# Side-Chain Substitutions in a Minibinder Against a Bacteroidota Toxin

The target was a toxin from Bacteroidota: MTKDIVQSFLDDFKVKMMILDIVFLNNRVKNAQTLALLEIPVSKQKQIIEELAIENYSEGPIEDTNFVGSPLWVFGKSIKGHELYIKISMGLPNRSTICISFHIAEFPINYPLK

The starting minibinder had this sequence: QKKLTAKDFEYLFRQGRKNGKTEAAALLELYEIYKENGATFEEFKEFFEKLKKEIAEEEKKKQQ

This is the structural model for those sequences.
Amino acid sequence: MTKDIVQSFLDDFKVKMMILDIVFLNNRVKNAQTLALLEIPVSKQKQIIEELAIENYSEGPIEDTNFVGSPLWVFGKSIKGHELYIKISMGLPNRSTICISFHIAEFPINYPLK
Amino acid sequence: QKKLTAKDFEYLFRQGRKNGKTEAAALLELYEIYKENGATFEEFKEFFEKLKKEIAEEEKKKQQ
Repeated sequence: MTKDIVQSFLDDFKVKMMILDIVFLNNRVKNAQTLALLEIPVSKQKQIIEELAIENYSEGPIEDTNFVGSPLWVFGKSIKGHELYIKISMGLPNRSTICISFHIAEFPINYPLK
Repeated sequence: QKKLTAKDFEYLFRQGRKNGKTEAAALLELYEIYKENGATFEEFKEFFEKLKKEIAEEEKKKQQ
């Protein structure tokens, strides 16, 4: 079932994030602009990821076009009145998890499990 | 079907550390065992947080 698969991914991701932390690619222009516009501190970024649930799921697993080591998973979440596009990956074995995208959505996000 | 306790899981973690595994490797392996034992993510998180506190207290005592 798709819900069980997404929940399992989220559980595994969050455990790995607790143990090996998460890297945010905040030097990417869209991410940097979103953090500045919404005044989101770095400590809040991790908290937002920790709060992701199956209702926030949008798409994935998808091909690792960012070459971070594992398939990409897309989520959406409303933060300070803006819909954020969030793309995360388990990353490489025994390395940190990765948040590749953390920016205001340019297009409406679909939530198939909501 | 053997039900493992929190003490059993701590023992396994410490044995892995004694055998040269990094803390991260030992914890990830333990998470796989936790899942096989029917535990939830929240149960593993609670165990992880208690274990971190114990390790921190042990490190403080060694420096006194």

All structures and changes in binding described here were computational predictions, not measurements.

## The third helix and the core behind it

The first variant carried K45F, in the binder's third helix, where Lys45 lay against the target's Met18. With K45F, the predicted affinity fell, so the starting sequence remained the working design. Phe45 still touched Met18 but reached nothing new, suggesting that the lysine's aliphatic stem already supplied what this contact needed.

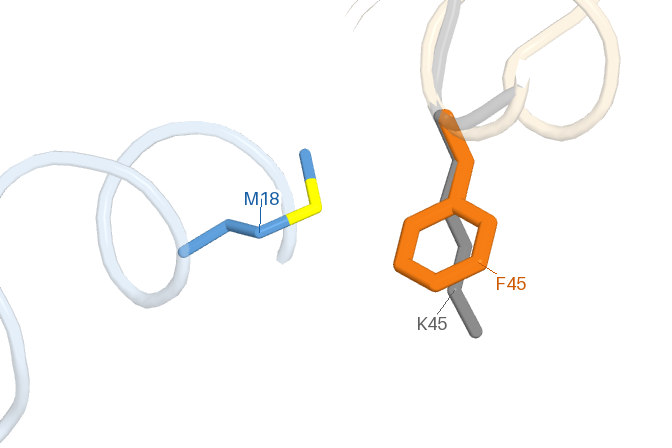
K45F beside the target's Met18, with the old side chain in gray, the new one in orange and target residues in blue. Only one of the repeated predictions is pictured each time, with dashes for its possible hydrogen bonds; only those that persist from model to model count as bonds in the text.

Consider F44M, one turn earlier, where the binder's Phe44 rested on Val15 and Met18 of the target. Relative to the working design, the computed affinity was lowered, and the variant could not be placed reliably on the target. Methionine is hydrophobic too, but its flexible chain probably made a poor replacement for a flat, rigid ring.

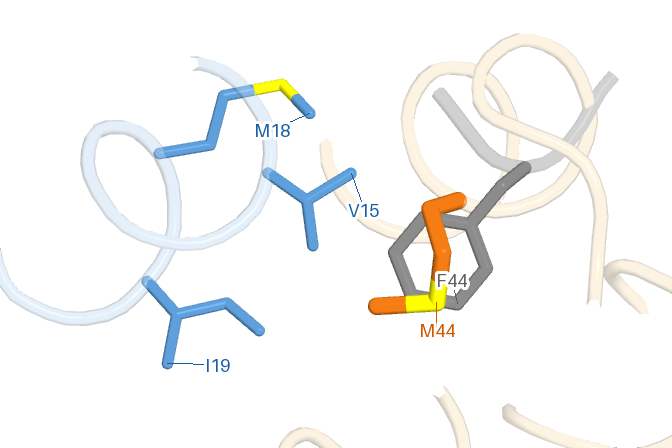
F44M with target residues Val15, Met18 and Ile19.

The next variant paired F44Y with F48D. The binder's Phe44 had covered the target's Val15 and Met18, and Phe48 had covered Met18 and Ile19. Predicted binding was much worse than that of the working design, and no dependable bound arrangement emerged. Both substitutions brought polar groups to a nonpolar patch, where they would be costly to strip of water, though their effects could not be separated.

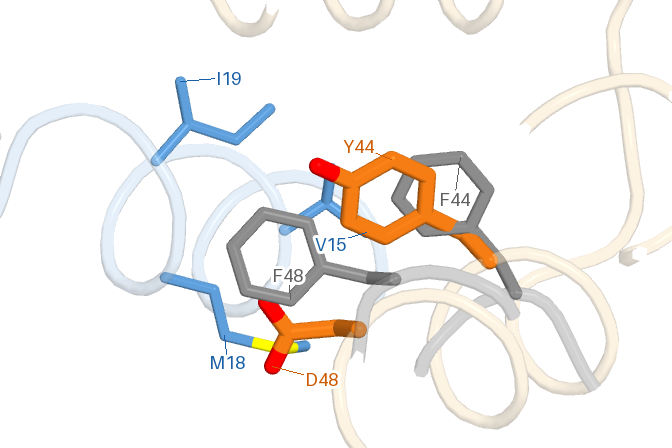
F44Y and F48D with the target's Val15, Met18 and Ile19.

Y34M replaced a tyrosine in the binder's second helix that had no consistent contact with the target. When Y34M was modeled, the complex was stabilized, and this variant became the working design. Met34 also stayed off the target, but the binder's Phe41 now reached the target's Met18, and Phe44 reached Ile19. Repacking within the binder may have seated these rings better.

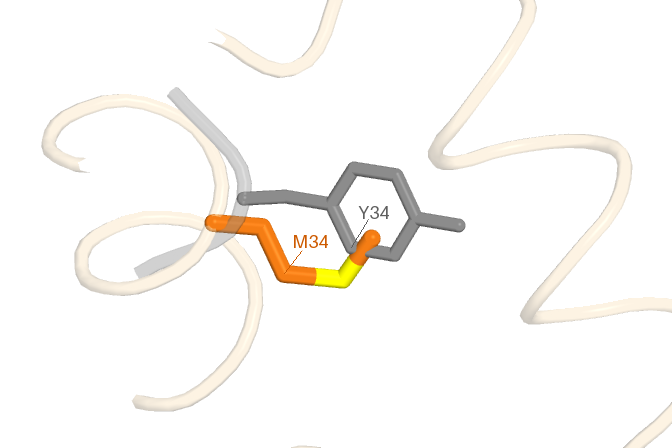
Y34M, with no target residue near enough to be drawn.

## The second helix and the target's acidic edge

L28Y and Y31R were made together in the second helix. Leu28 had touched the target's Lys16 and Ile19, while Tyr31 had lain against Asp12 and Val15 and hydrogen-bonded to Asp12. Introduced into the binder, the pair gave a predicted affinity that was compromised. Tyr28 kept only Ile19, and Arg31 only Val15, forming no salt bridge with Asp12 despite its charge. The binder also lost Ala24's contact with Leu20, Phe44's with Ile19, and the salt bridge from Lys35 to Asp12, which suggested a disturbance along the whole interface.

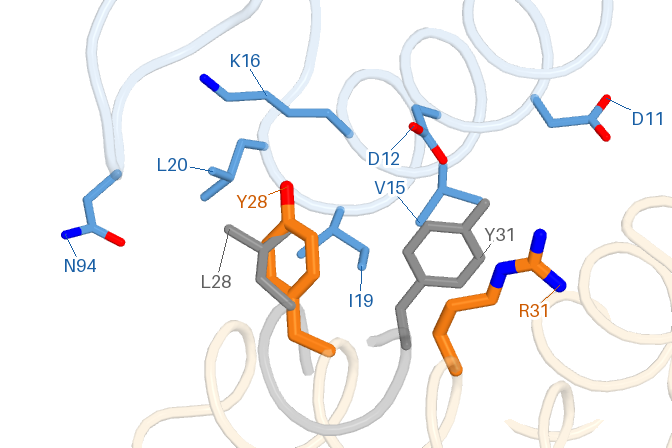
L28Y and Y31R among target residues including Asp12, Val15, Lys16 and Ile19.

Another variant combined A24S, at the binder's contact with the target's Leu20, and L28K, at its contact with Lys16 and Ile19. With these substitutions, the computed affinity fell sharply, and the binder's position became uncertain. A lysine at 28 would put positive charge near the target's Lys16 and nonpolar Ile19. That was a plausible cause, although the pair did not isolate it.

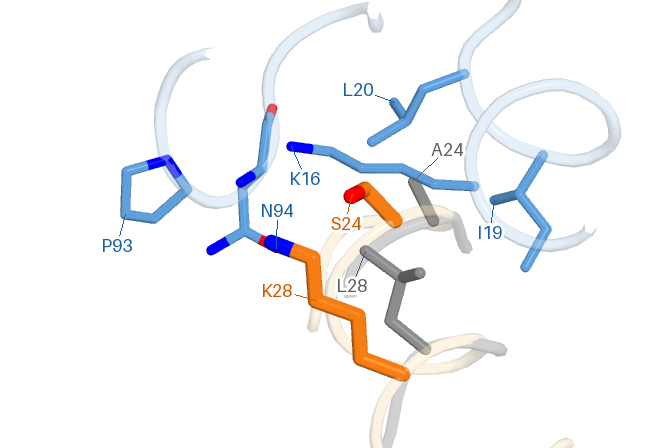
L28K and A24S laid onto the earlier design's pose, near the target's Lys16, Ile19 and Leu20.

Consider F41I, early in the third helix, where the binder's Phe41 spanned Asp11, Lys14, Val15 and Met18 of the target. Relative to the working design, the predicted affinity was lowered. Ile41 retained Asp11 and Val15 but lost Lys14 and Met18. The shorter, branched side chain apparently could not cover the same surface as a ring.

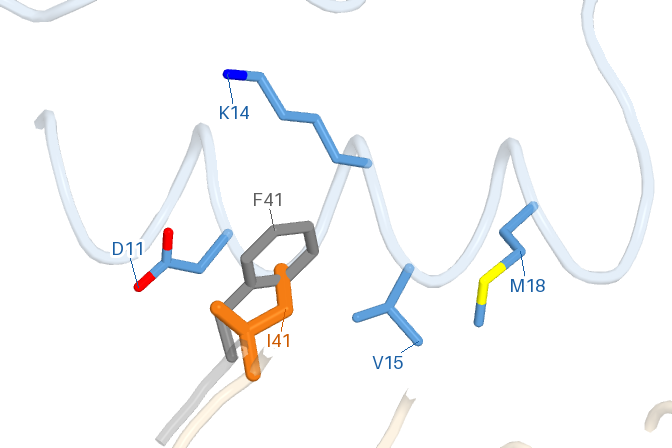
F41I with the target's Asp11, Lys14, Val15 and Met18.

K35M changed the second-helix lysine that formed a salt bridge with the target's Asp12. Modeled binding was much worse than that of the working design, and no trustworthy complex was obtained. Methionine approaches lysine in length but has no charge, so this single substitution pointed to the ion pair as an important anchor.

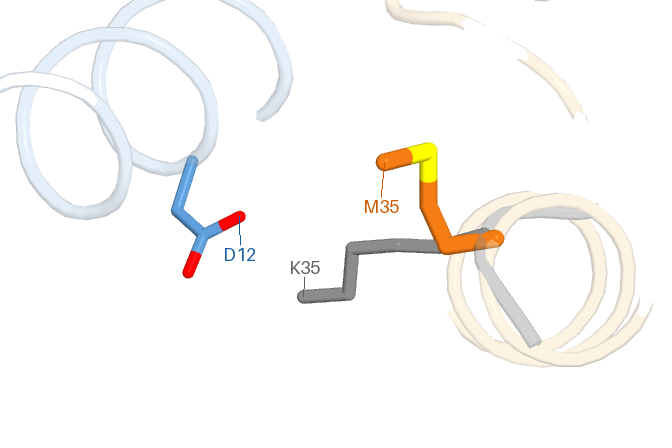
K35M beside the target's Asp12.

## The aromatic cluster and the loop beside it

Y31E, F41M and F44H together replaced the binder rings surrounding the target's Val15. Tyr31 had also hydrogen-bonded to Asp12, Phe41 had reached Asp11, Lys14 and Met18, and Phe44 had touched Ile19. When this variant was modeled, the complex was greatly destabilized, and its geometry was left unresolved. Glu31 would be expected to repel Asp12, while the other substitutions probably weakened the nonpolar cover. Any of them could have contributed.

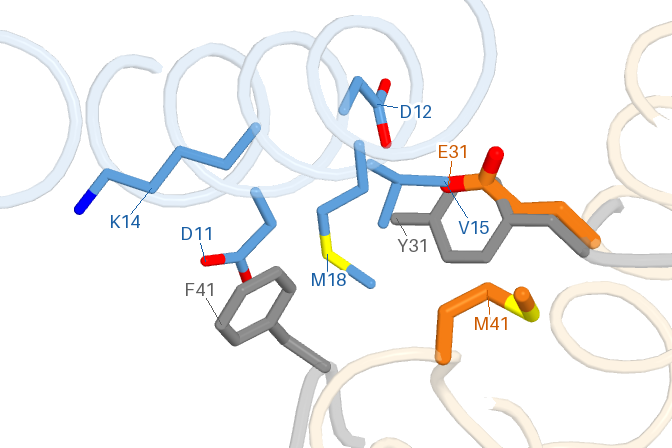
F41M and Y31E laid onto the earlier design's pose, with the target's Asp11, Asp12, Lys14, Val15 and Met18.

F41Y added a hydroxyl to the binder ring lying across the target's Asp11, Lys14, Val15 and Met18. Introduced into the binder, it gave a predicted affinity that was improved, and it joined Y34M in the working design. Tyr41 kept Asp11, Lys14 and Val15, gave up Met18, and showed no new hydrogen bond. The contacts did not explain the gain, though a polar-tipped ring may suit this partly charged edge.

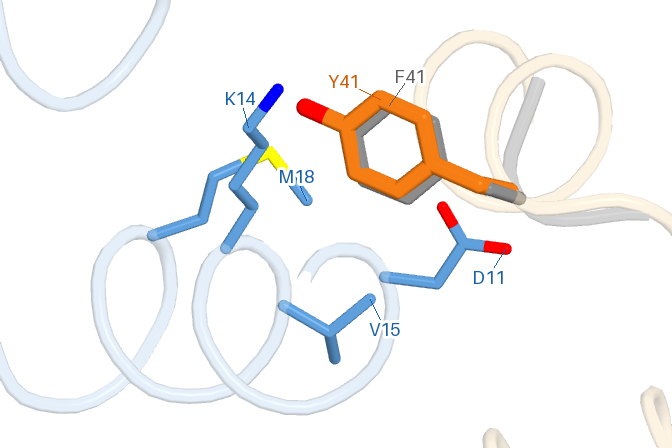
F41Y with the target's Asp11, Lys14, Val15 and Met18.

A39V lay in the loop between the binder's second and third helices, where Ala39 made no lasting contact with the target. With A39V, the computed affinity fell. Val39 made none either, so any cause was presumably indirect, perhaps crowding of the turn by a branched side chain.

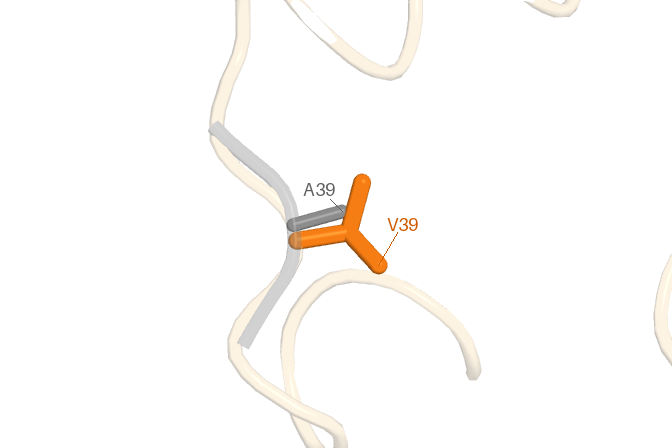
A39V, with no target residue within drawing range.

Consider F44L, at the binder ring that now touched the target's Val15, Met18 and Ile19. Relative to the working design, the predicted affinity was greatly lowered, and the binding mode could no longer be assigned with confidence. Leucine, like methionine before it, preserved hydrophobicity, so the site seemed to need phenylalanine's size and shape as well.

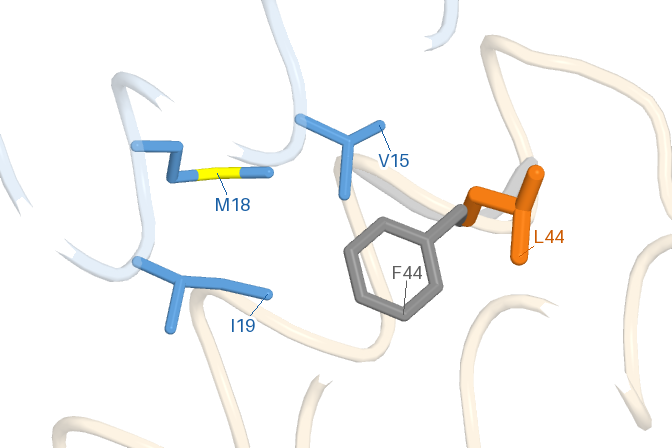
F44L with the target's Val15, Met18 and Ile19.

## Across both contact helices

One variant combined L27I, L28R and Y41F. The binder's Leu27 had touched the target's Ile19, Leu28 had touched Lys16 and Ile19, and Tyr41 had lain over Asp11, Lys14 and Val15. Predicted binding was much worse than that of the working design, with no reliable placement on the target. Y41F undid an earlier gain, but phenylalanine there had supported a defined complex. Positive charge at 28 was again a suspect, though the branching of Ile27 could also have mattered.

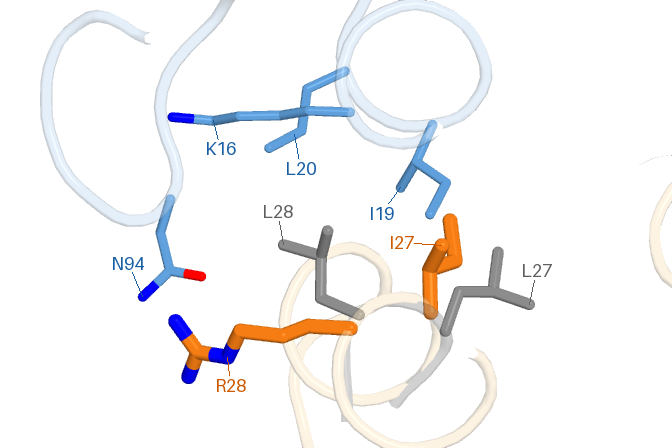
L28R and L27I laid onto the earlier design's pose, with the target's Lys16, Ile19, Leu20 and Asn94.

A24M, F44I and K45E came next. In the working design, Ala24 met the target's Leu20, Phe44 met Val15, Met18 and Ile19, and Lys45 met Met18. When the three were modeled, the complex was strongly destabilized, and its structure was uncertain. Losing the ring at 44 matched the earlier single substitutions, but added bulk at 24 and reversed charge at 45 could not be judged separately.

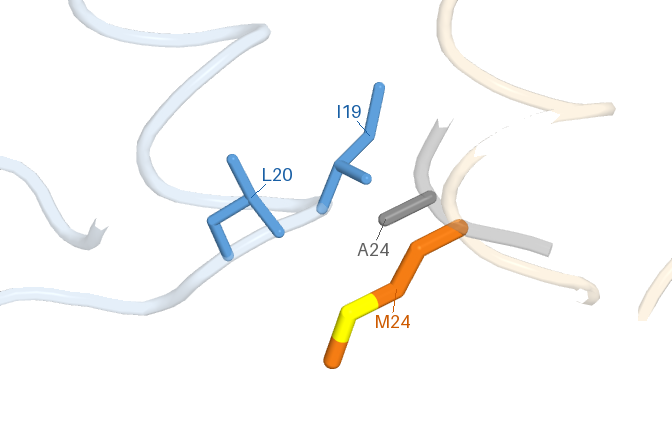
A24M near the target's Ile19 and Leu20.

K35W and Y41D replaced the binder's salt-bridge partner for the target's Asp12 and its ring over Asp11, Lys14 and Val15. Introduced together, they gave a computed affinity that was severely compromised, and no credible bound structure. Tryptophan could not supply the ion pair, and Asp41 would bring negative charge toward Asp11, so both probably worked against the acidic edge.

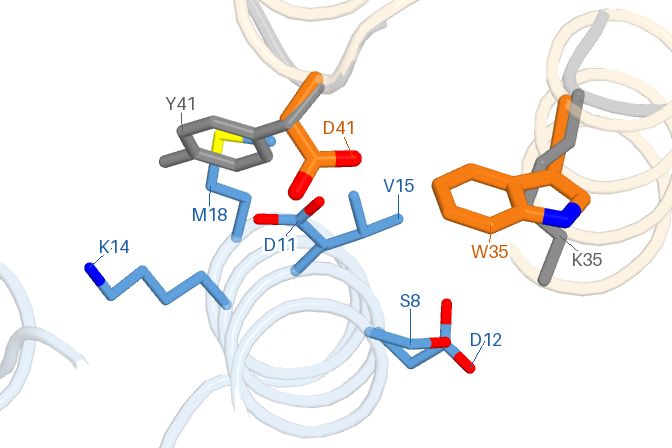
Y41D and K35W laid onto the earlier design's pose, with target residues including Asp11, Asp12, Lys14 and Val15.

## Around the target's Ile19 and Leu20

A24K, L27A and K62E were tested together. The binder's Ala24 had touched the target's Leu20 and Leu27 had touched Ile19, while Lys62, near the C-terminus, had no regular contact. With this set, the predicted affinity fell steeply. Lys24 reached both Ile19 and Leu20, Ala27 still met Ile19, and Glu62 stayed clear. The binder's Leu28 traded Lys16 for Leu20. Contacts thus persisted, but a charge beside nonpolar residues and a much smaller side chain at 27 may have made them poorer.

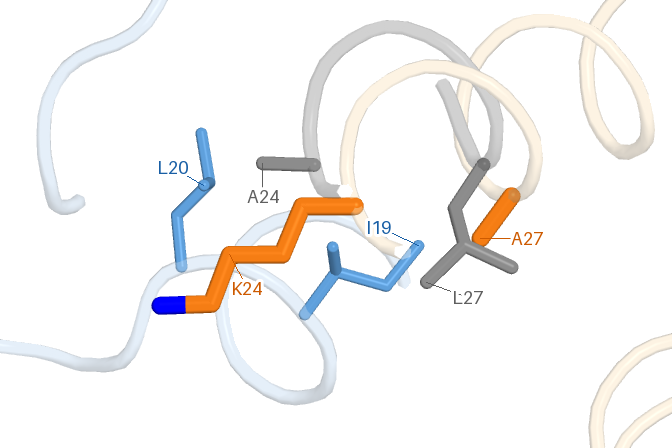
A24K and L27A with the target's Ile19 and Leu20.

Consider L27F with E54I. The binder's Leu27 rested on the target's Ile19, whereas Glu54, in the third helix, did not engage the target. Relative to the working design, the computed affinity was raised, and both substitutions were carried forward. Phe27 kept the Ile19 contact, and Ile54 remained outside the interface. The larger ring may have covered Ile19 more fully, but an effect of Ile54 on the binder's fold was also possible.

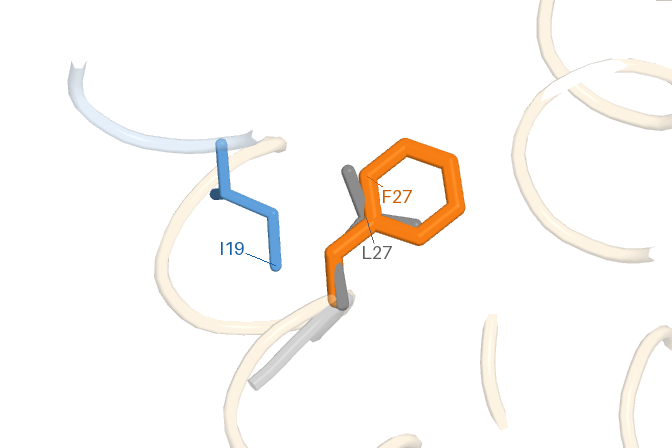
L27F beside the target's Ile19.

E46A, F48Y and E49L all fell in the third helix. Of the old residues, only Phe48 consistently touched the target, at Met18 and Ile19. Predicted binding was much worse than that of the working design. Tyr48 met Val15 and Ile19 but no longer Met18, the binder's Leu28 lost the target's Lys16, and neither Ala46 nor Leu49 joined the interface. The binder seemed to have shifted, though no single substitution could be blamed.

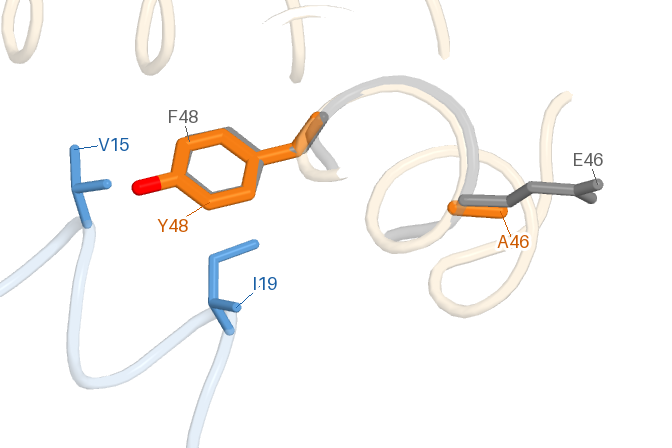
F48Y and E46A with the target's Val15 and Ile19, the old binder laid onto the new pose.

F48Y was also combined with L4K and A24S. The binder's Phe48 had touched the target's Met18 and Ile19, Ala24 had touched Leu20, and Leu4, in the N-terminal loop, had no stable contact. When this variant was modeled, the complex was stabilized, and it became the working design. Tyr48 held both Met18 and Ile19, Ser24 held Leu20, and Lys4 stayed off the target, so the contacts left the gain unexplained. A24S and F48Y had each appeared in a variant that fared badly, a reminder that a combined result is no verdict on each part.

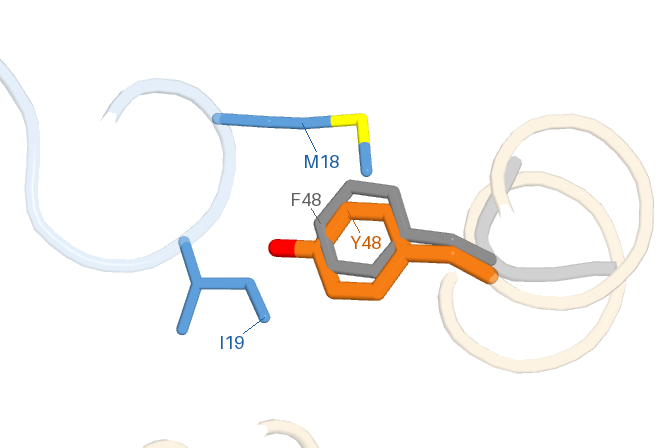
F48Y with the target's Met18 and Ile19.

## The interface as a whole

That last variant was the best overall, carrying L4K, A24S, L27F, Y34M, F41Y, F48Y and E54I. It was predicted to bind much better than the starting design, through a confidently modeled interface.

Its sequence was: QKKKTAKDFEYLFRQGRKNGKTESAAFLELYEIMKENGATYEEFKEFYEKLKKIIAEEEKKKQQ

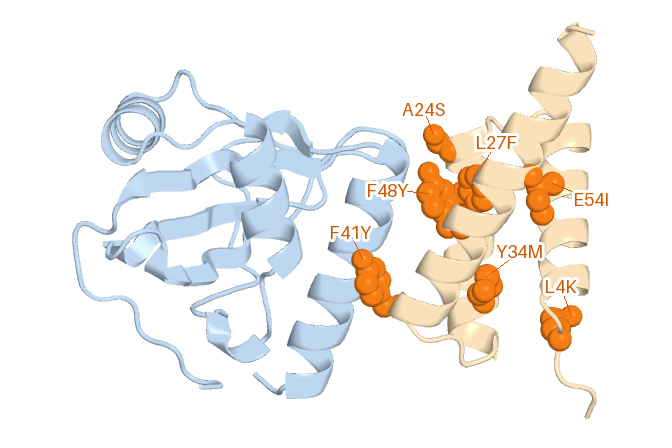
The final complex, with the target in pale blue, the binder in pale orange and side chains that differ from the start as orange spheres.

The predictions favored a binder that covered the target's helical patch of Val15, Met18, Ile19 and Leu20 with well-fitted, largely nonpolar side chains. At binder position 44 they favored phenylalanine over every replacement tried. Around it, the best design used phenylalanine at 27, leucine at 28, an aromatic ring at 48 and a small residue at 24.

At the acidic edge, they favored Lys35 and Tyr31 as partners for the target's Asp12, and tyrosine at 41 across Asp11, Lys14 and Val15. The binder's Glu32 ended up near Asp12, a possible repulsion that was never tested. Away from the interface, methionine at 34 and alanine at 39 were preferred, probably for their effect on the binder's own shape.

The predictions argued against removing the charge at 35, replacing the rings at 41 or 44 with aliphatic side chains, and putting phenylalanine at 45. On the less certain evidence of combined substitutions, they also disfavored positive charge at 28, acidic residues at 31, 41 or 48, and long side chains at 24.